The starting design, an 80-residue helical minibinder, had no well-defined position on its target, a restriction endonuclease from a Spirochaetales bacterium (the sequence used may be a single domain of the enzyme). All structures and outcomes described here were predictions from a structural model, and none was verified by experiment.

Target sequence: MNFKADRFVEELYSAYELFLLKNGKADGSDVFLDKLYPLLVPMARARKEYDKQAYAFDVARLFEEKELVLKNGKRFQFGPSRNINKALRILDSTGREHFLATIRFF

Starting design: MKLSEEDAEALEEIQKAADDLESFVEKQDLDEELSEKISERFQSIYSLIVKLLRTGEFDEKGLEVLEKAFEEIKEDVENQ

The two are predicted to dock like this:
């Protein structure tokens, strides 16, 4: 399956909204990326097994597309973590490491 | 907004059903076009769940709509 950042970001947003509702969080809240992963499996990855490394790869691809705008006009922003054990480790297109903890849509 | 206990339990059952359907779809030999369509249908189901919860329509009628959406995925796979 070919990765497309615009599809992935829409899938991630649906998981994000569901997480906010399940946990009573306000719109626009920062949500840990590791909490969204379990919600993506049935939505976006029905064709193959989707482990945490595949998720990290997709997030890394999305990280390179920070200017994407969702169909509803929202944008997204990744947030860092003080505790790297809760952060998703990704590699950018130059091979540099980034530790991304949260995402919010606004 | 925090979910009621009834809505939270129903949501967990729906997520389990979606996991089961995903497992069924994973076993199928889908062409790329159908695979993309099925992925979009799953995304639409999650969007519908959010909409029903936000509008207070996460009731028996709303659950029937969701069940129909799951059946449409099965039908698309079986009729390819």
């Amino acid at each position: 399956m070919n990765f497309k950042a615009d599809r992935f970001v829409e899938e991630l947003y649906s998981a994000y909204e569901l997480f906010l509702l399940k946990n009573g969080k306000a719109d626009g809240s920062d949500v840990f990326l590791d909490k969204l992963y379990p919600l993506l499996v049935p939505m976006a990855r029905a064709r193959k097994e989707y482990d945490k490394q595949a998720y990290a790869f997709d997030v890394a691809r999305l990280f390179e597309e920070k200017e994407l705008v969702l169909k509803n006009g929202k944008r997204f922003q990744f947030g860092p973590s003080r505790n790297i054990n809760k952060a998703l480790r990704i590699l950018d297109s130059t091979g540099r490491e980034h530790f991304l903890a949260t995402i919010r849509f606004f | 907004m925090k979910l009621s206990e009834e809505d939270a339990e129903a949501l967990e059952e729906i997520q389990k059903a979606a996991d089961d359907l995903e497992s069924f779809v994973e076993k199928q030999d889908l062409d790329e076009e159908l695979s993309e369509k099925i992925s979009e249908r799953f995304q639409s189901i999650y969007s519908l769940i959010v909409k029903l919860l936000r509008t207070g329509e996460f009731d028996e009628k709303g659950l029937e709509v969701l069940e129909k959406a799951f059946e449409e995925i099965k039908e698309d796979v079986e009729n390819q």

Each step introduced one or more mutations into the template, meaning the best design up to that point, and the variant was compared with that template.

Step 1 introduced Leu3→Glu in the binder's N-terminal loop, and the modelled complex seemed more loosely bound. The binder could not be placed reliably either before or after this exchange of a hydrophobic side chain for an acidic one, so no contact explained the decline. The starting design remained the template.

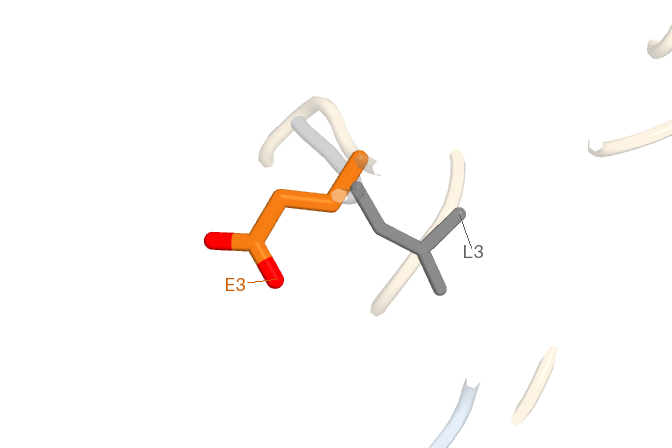
Leu3→Glu, with the old binder laid onto the new pose, the old side chain in gray and the new one in orange; target residues, blue in the close-ups, were too distant to be drawn here. Here and below, any dashes link polar atoms that lie close in one sampled model; the text follows the consensus of the predictions, so the two can differ.

Step 2 introduced Tyr46→Asp in helix 2, and the predicted effect on binding was unfavorable. Again, neither design settled into a defined position. Replacing a large aromatic ring with a short, charged group may have removed a useful packing surface, but there were no dependable contacts to confirm this. Tyr46 was retained.

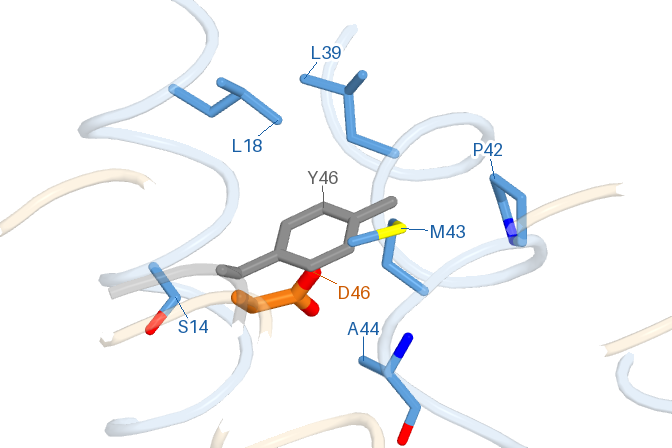
Tyr46→Asp, shown with target Ser14, Leu18, Leu39, Pro42, Met43 and Ala44.

Step 3 introduced Glu40→Lys/Gln43→His in helix 2, and the variant was predicted to bind more avidly than the template. The binder now took up a defined position. His43 lay against target Glu10, Glu11 and Met43 and formed hydrogen bonds to target Ser14 and the backbone of Glu10, whereas Lys40 only grazed target Arg7. An imidazole ring offers both a flat packing face and hydrogen-bonding nitrogens, which plausibly suited this partly polar patch, although neither mutation was tested alone. The double mutant became the template.

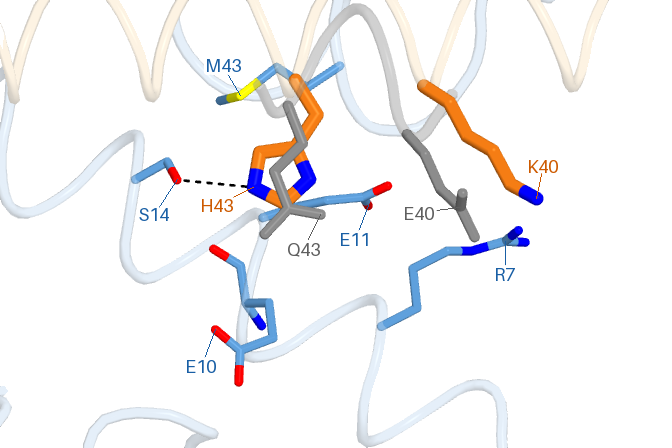
Glu40→Lys/Gln43→His, shown with target Arg7, Glu10, Glu11, Ser14 and Met43.

Step 4 introduced Gln15→Lys in helix 1, and computed affinity showed a steep decline from the template. Gln15 had rested against target Lys22 and formed a hydrogen bond with it; with lysine there, the binder lost its defined position altogether. The likely cause was that a hydrogen-bond acceptor had been replaced by a positive charge facing another positive charge. The mutation was discarded.

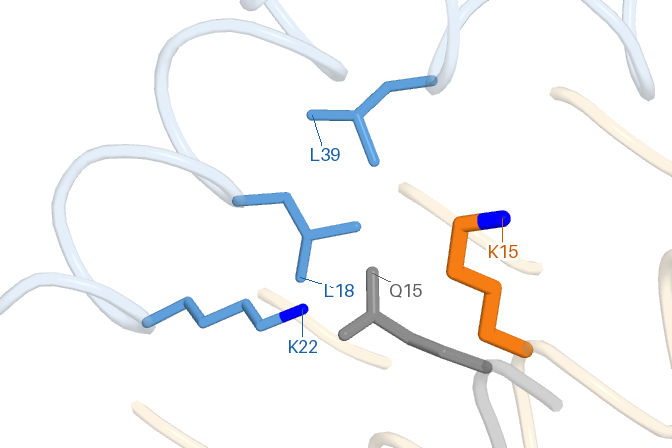
Gln15→Lys, shown with target Leu18, Lys22 and Leu39.

Step 5 introduced Val50→Ile in helix 2, and the result was a gain in predicted binding. Val50 had contacted Glu17, Leu18 and Leu21 along a target helix. Ile50 kept these contacts and also reached target Ser14, although binder Ser47 lost its hydrogen bond to that serine. The extra carbon probably filled the site more completely while keeping the side chain nonpolar and compact. Ile50 was carried forward.

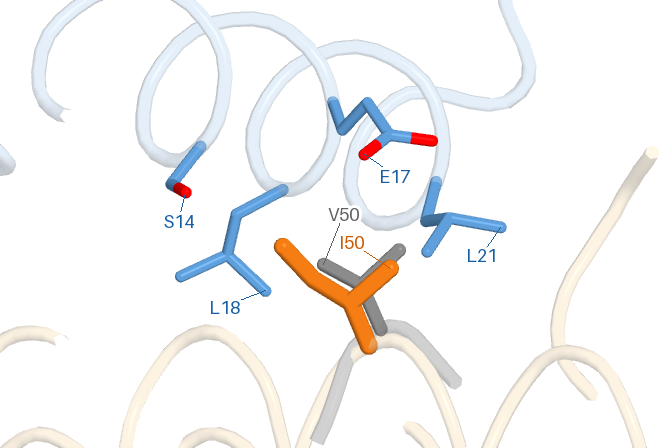
Val50→Ile, shown with target Ser14, Glu17, Leu18 and Leu21.

Step 6 introduced Leu30→Gln/Ile50→Lys, and the binder's predicted affinity fell sharply. Leu30, in the loop after helix 1, had leaned on target Arg47, and Ile50 had occupied the site around target Leu18 and Leu21. With both made polar, the binder could no longer be placed with confidence. Burying a lysine charge against leucines would be costly even with target Glu17 nearby, but the loop mutation may also have contributed. Neither was kept.

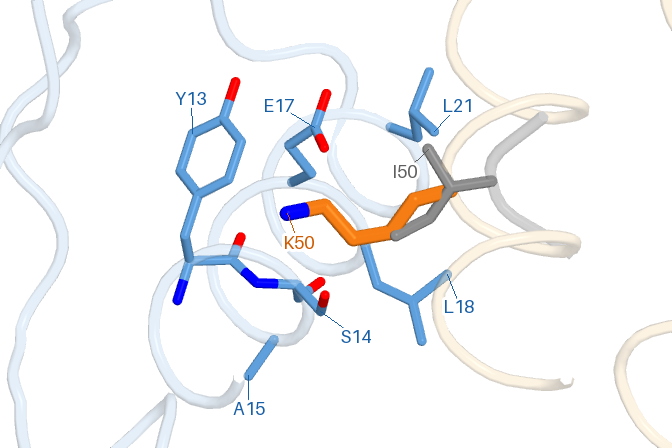
Ile50→Lys, with the variant laid onto the earlier design's pose beside target Tyr13, Ser14, Ala15, Glu17, Leu18 and Leu21.

Step 7 introduced Val25→Phe/Leu30→Ile, in helix 1 and the following loop, and the complex seemed less tightly bound in the model. Phe25 touched target Ala46, as valine had, and found no new partner despite its size. Ile30 did not sustain the contact of leucine with target Arg47. Elsewhere on helix 1, binder Leu11 and Glu22 came away from target Leu18 and Pro42, respectively, and Gln15 lost its hydrogen bond to target Lys22. These scattered losses suggested that the altered bulk and branching had shifted the helix. The template was unchanged.

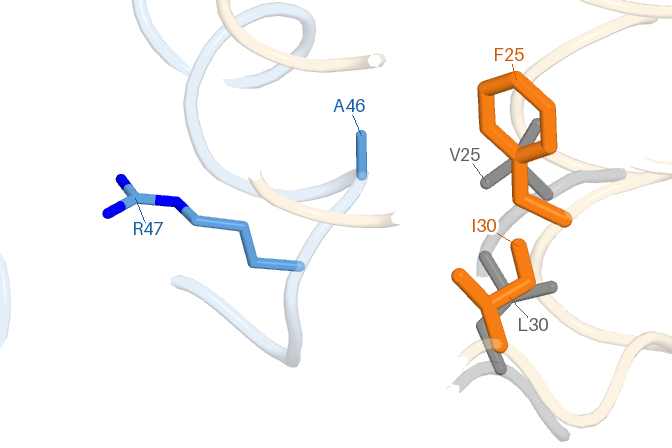
Val25→Phe/Leu30→Ile, shown with target Ala46 and Arg47.

Step 8 introduced Glu22→His in helix 1, and the computed effect on binding was favorable. Glu22 had contacted target Pro42, while His22 covered Val41 as well as Pro42. A largely uncharged ring was probably a better partner for these nonpolar residues than a carboxylate, which prefers to stay hydrated. His22 entered the template.

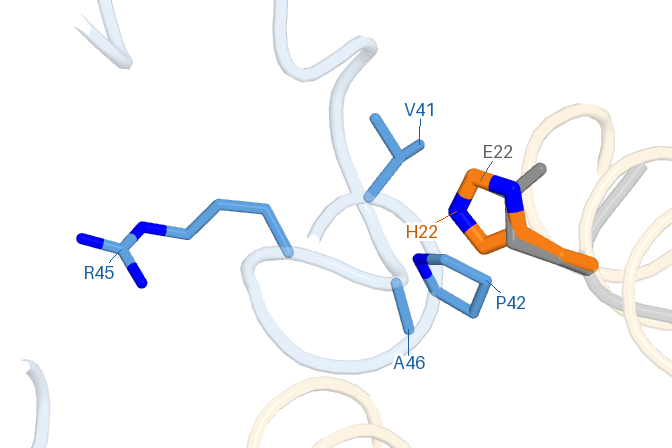
Glu22→His, shown with target Val41, Pro42, Arg45 and Ala46.

Step 9 introduced His43→Leu/Glu64→Lys, and the variant was expected to bind far less avidly than the template. Leu43 still met target Glu11 and Met43, but it lost the contact with Glu10 and could not hydrogen-bond to Ser14. Binder Ser35 also lost its hydrogen bond to the backbone of target Arg47, and binder Tyr46 and Ile50 parted from target Leu39 and Leu18, respectively. Position 64, in helix 3, had no lasting target contact in either form. The contacts therefore pointed toward position 43, though an effect of the charge reversal could not be excluded. Both mutations were dropped.

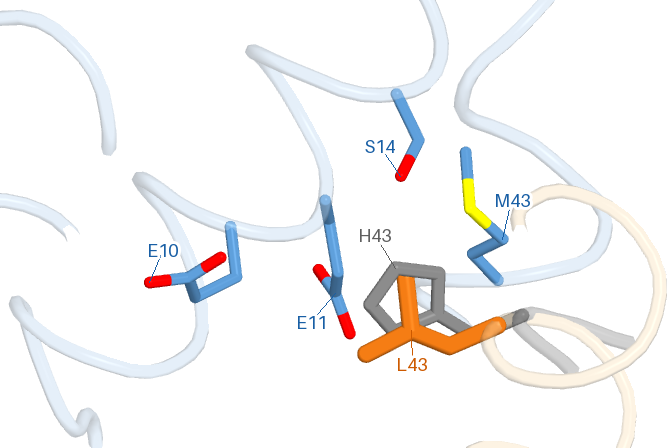
His43→Leu, shown with target Glu10, Glu11, Ser14 and Met43.

Step 10 introduced His43→Tyr/Ser47→Ala in helix 2, and modelled affinity showed a large decline from the template. Tyr43 preserved the packing against target Glu10, Glu11 and Met43 but not the hydrogen bond to Ser14, and Ala47 gave up the faint contact that Ser47 had made with the same serine. Binder His22 also lost target Val41, and binder Tyr46 lost target Leu39. As in the preceding step, packing at position 43 appeared insufficient without the bond to Ser14, although a second mutation again left the cause uncertain. The template was retained.

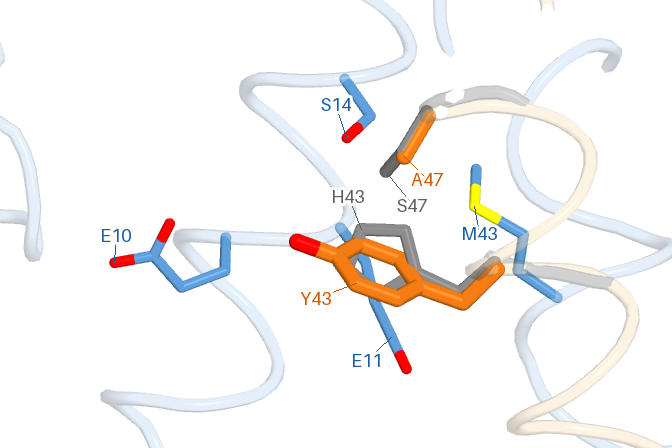
His43→Tyr/Ser47→Ala, shown with target Glu10, Glu11, Ser14 and Met43.

Step 11 introduced Glu26→Arg/Ser47→Gln, and the computed verdict was a gain in binding. Glu26, in helix 1, had lain against Glu49 in a target loop and hydrogen-bonded to its backbone, bringing acidic residues together. Arg26 instead formed a salt bridge with Glu49 and also packed against target Arg47. Gln47, like the serine before it, merely brushed target Ser14, and the hydrogen bond from binder Ser35 to the backbone of target Arg47 was lost. Better charge pairing was a plausible explanation, but it was not isolated from the change at position 47. Both mutations were carried forward.

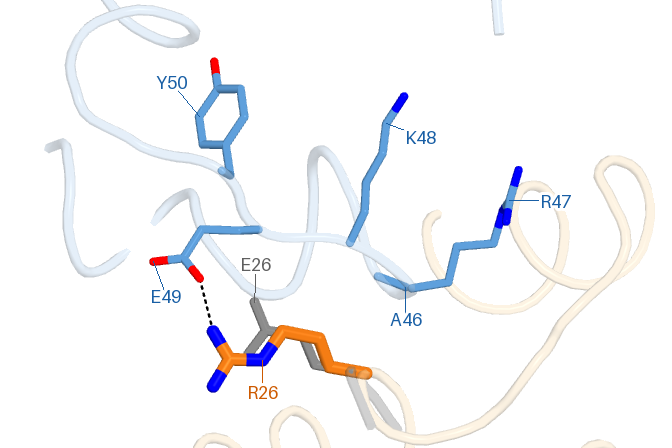
Glu26→Arg, shown with target Ala46, Arg47, Lys48, Glu49 and Tyr50.

Step 12 introduced Arg54→Lys near the end of helix 2, and predicted affinity was essentially preserved. Lysine reproduced both the salt bridge with target Glu17 and the packing against target Leu21. The site appeared to accept either form of positive charge on a long aliphatic stem. With no clear advantage to the change, the template kept Arg54.

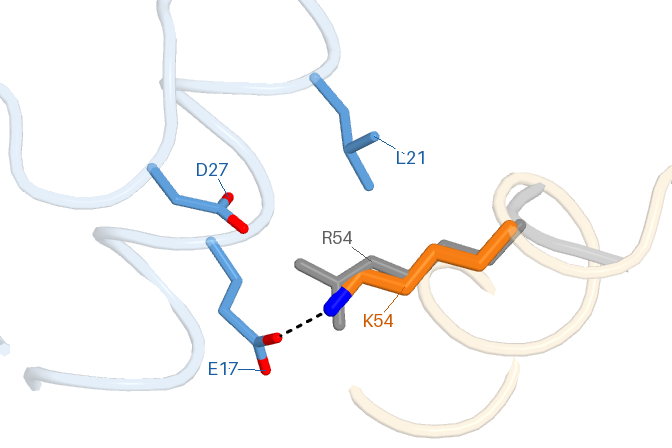
Arg54→Lys, shown with target Glu17, Leu21 and Asp27.

Step 13 introduced Gln15→Glu in helix 1, and the modelled complex seemed about as tightly bound as before. In place of the glutamine's hydrogen bond, Glu15 packed against target Lys22 and formed a salt bridge with it, but binder Glu12 lost its own salt bridge to that lysine. One ion pair had apparently been traded for another. Together with step 4, this suggested that position 15 tolerated an amide or an acid but not a positive charge. Gln15 stayed in the template.

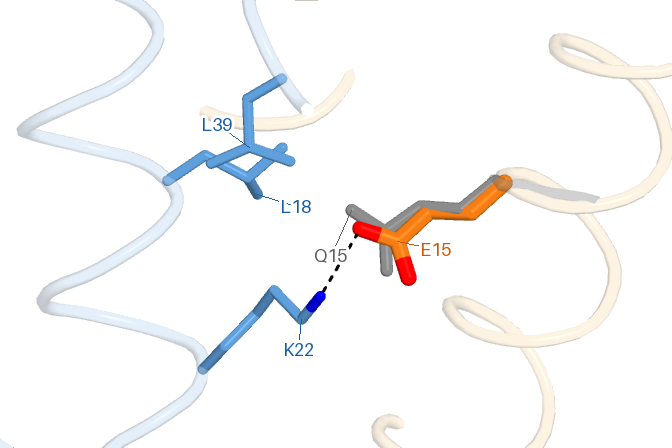
Gln15→Glu, shown with target Leu18, Lys22 and Leu39.

Step 14 introduced Leu53→Ala in helix 2, and the predicted effect on binding was close to null. Leu53 had rested on target Leu21, which alanine scarcely reached. Binder Leu3 also lost contact with Leu21, and binder Lys40 came close to the like charge of target Arg7. These changes did not explain the neutral outcome, though Ile50 and Arg54 may have covered Leu21 well enough by themselves. The mutation was not adopted.

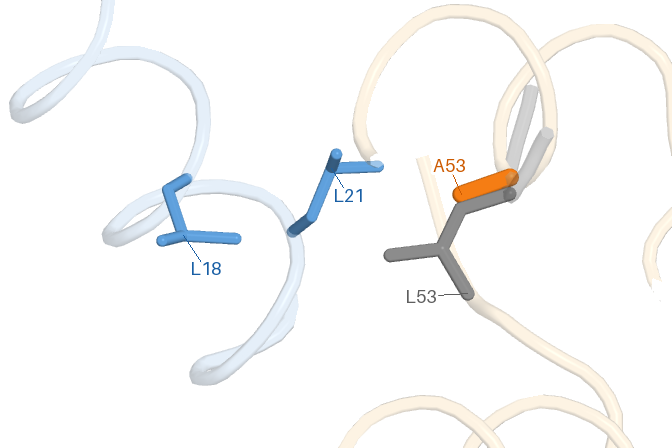
Leu53→Ala, shown with target Leu18 and Leu21.

Step 15 introduced Ile50→Tyr in helix 2, and the variant was predicted to bind much less avidly than the template. Isoleucine had fitted among target Ser14, Glu17, Leu18 and Leu21, whereas the tyrosine variant had no reliable placement. A site that accommodated valine and favored isoleucine probably lacked room for a long, rigid ring with a polar tip. Ile50 was retained.

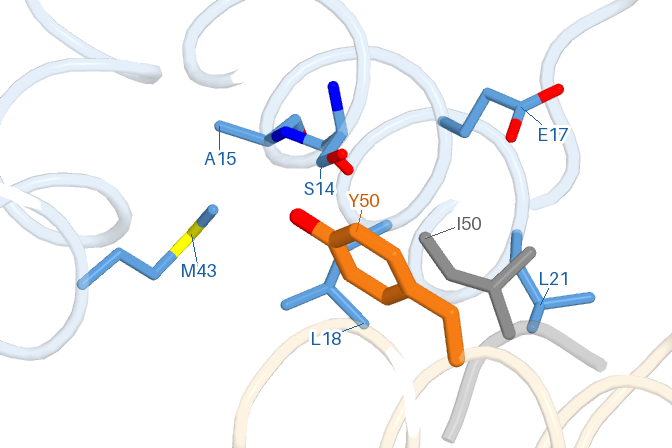
Ile50→Tyr, shown with target Ser14, Ala15, Glu17, Leu18, Leu21 and Met43.

Step 16 introduced Ala17→Lys/Ala18→Ile in helix 1, and the binder's computed affinity climbed. Neither alanine had made a persistent contact with the target. Ile18 now reached target Pro42, while Lys17 remained outside the interface, and binder Lys40 drew near the positive charge of target Arg7. The larger nonpolar side chain may have closed a gap over the proline, but an indirect contribution from Lys17 could not be ruled out. Both mutations were kept.

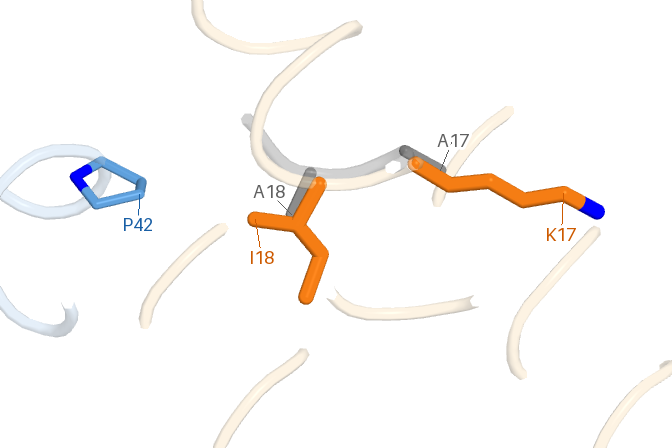
Ala17→Lys/Ala18→Ile, shown with target Pro42.

The product of step 16 was the best design overall. It carried Ala17→Lys/Ala18→Ile/Glu22→His/Glu26→Arg/Glu40→Lys/Gln43→His/Ser47→Gln/Val50→Ile, had a confidently modelled interface, and was predicted to bind far better than the starting design.

Final design: MKLSEEDAEALEEIQKKIDDLHSFVRKQDLDEELSEKISKRFHSIYQLIIKLLRTGEFDEKGLEVLEKAFEEIKEDVENQ

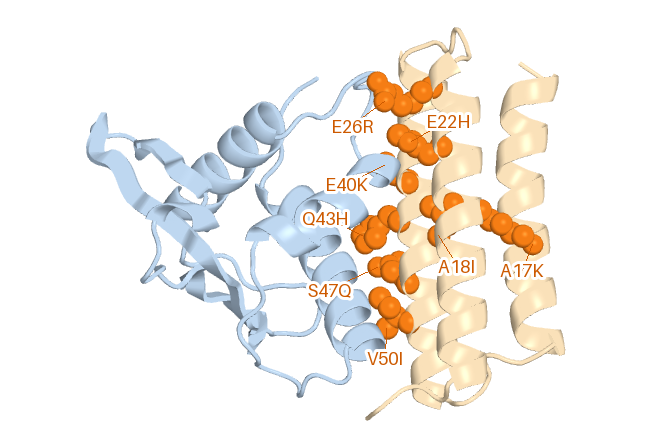
The whole final complex, with the target in pale blue, the binder in pale orange and the side chains that differ from the start as orange spheres.

Taken together, the predictions favored a binder that covered the target's nonpolar Leu18, Leu21, Leu39, Val41, Pro42 and Met43 with helices 1 and 2 and matched the polar groups around them. On helix 2, they favored a medium-sized aliphatic residue at position 50, with isoleucine the best of those tried, and histidine at position 43, where it could both pack and hydrogen-bond to target Ser14. Aromatic residues lay alongside, with Phe42 on target Pro42 and Met43, and Tyr46 on target Leu39 and Met43. Either arginine or lysine at position 54 paired with target Glu17, and position 53 tolerated alanine. The salt bridge from Glu36 to target Arg7 and the hydrogen bond from Ser39 to the backbone of target Ala44 were present but untested.

On helix 1, the favored design placed nonpolar Leu11 against target Leu18 and Lys22, and Ile18 and His22 over target Pro42. Position 15 was suited by glutamine or glutamate facing target Lys22. Arginine at position 26 lay against target Glu49, although in the final model it hydrogen-bonded to the backbone of target Lys48 and no longer showed the salt bridge.

The predictions disfavored lysine at binder position 15, tyrosine at position 50 and, in the starting design, acidic replacements for Leu3 or Tyr46. On the less direct evidence of paired mutations, they also argued against lysine at position 50, phenylalanine at position 25, replacing Leu30, and exchanging His43 for a side chain that packed without bonding to target Ser14.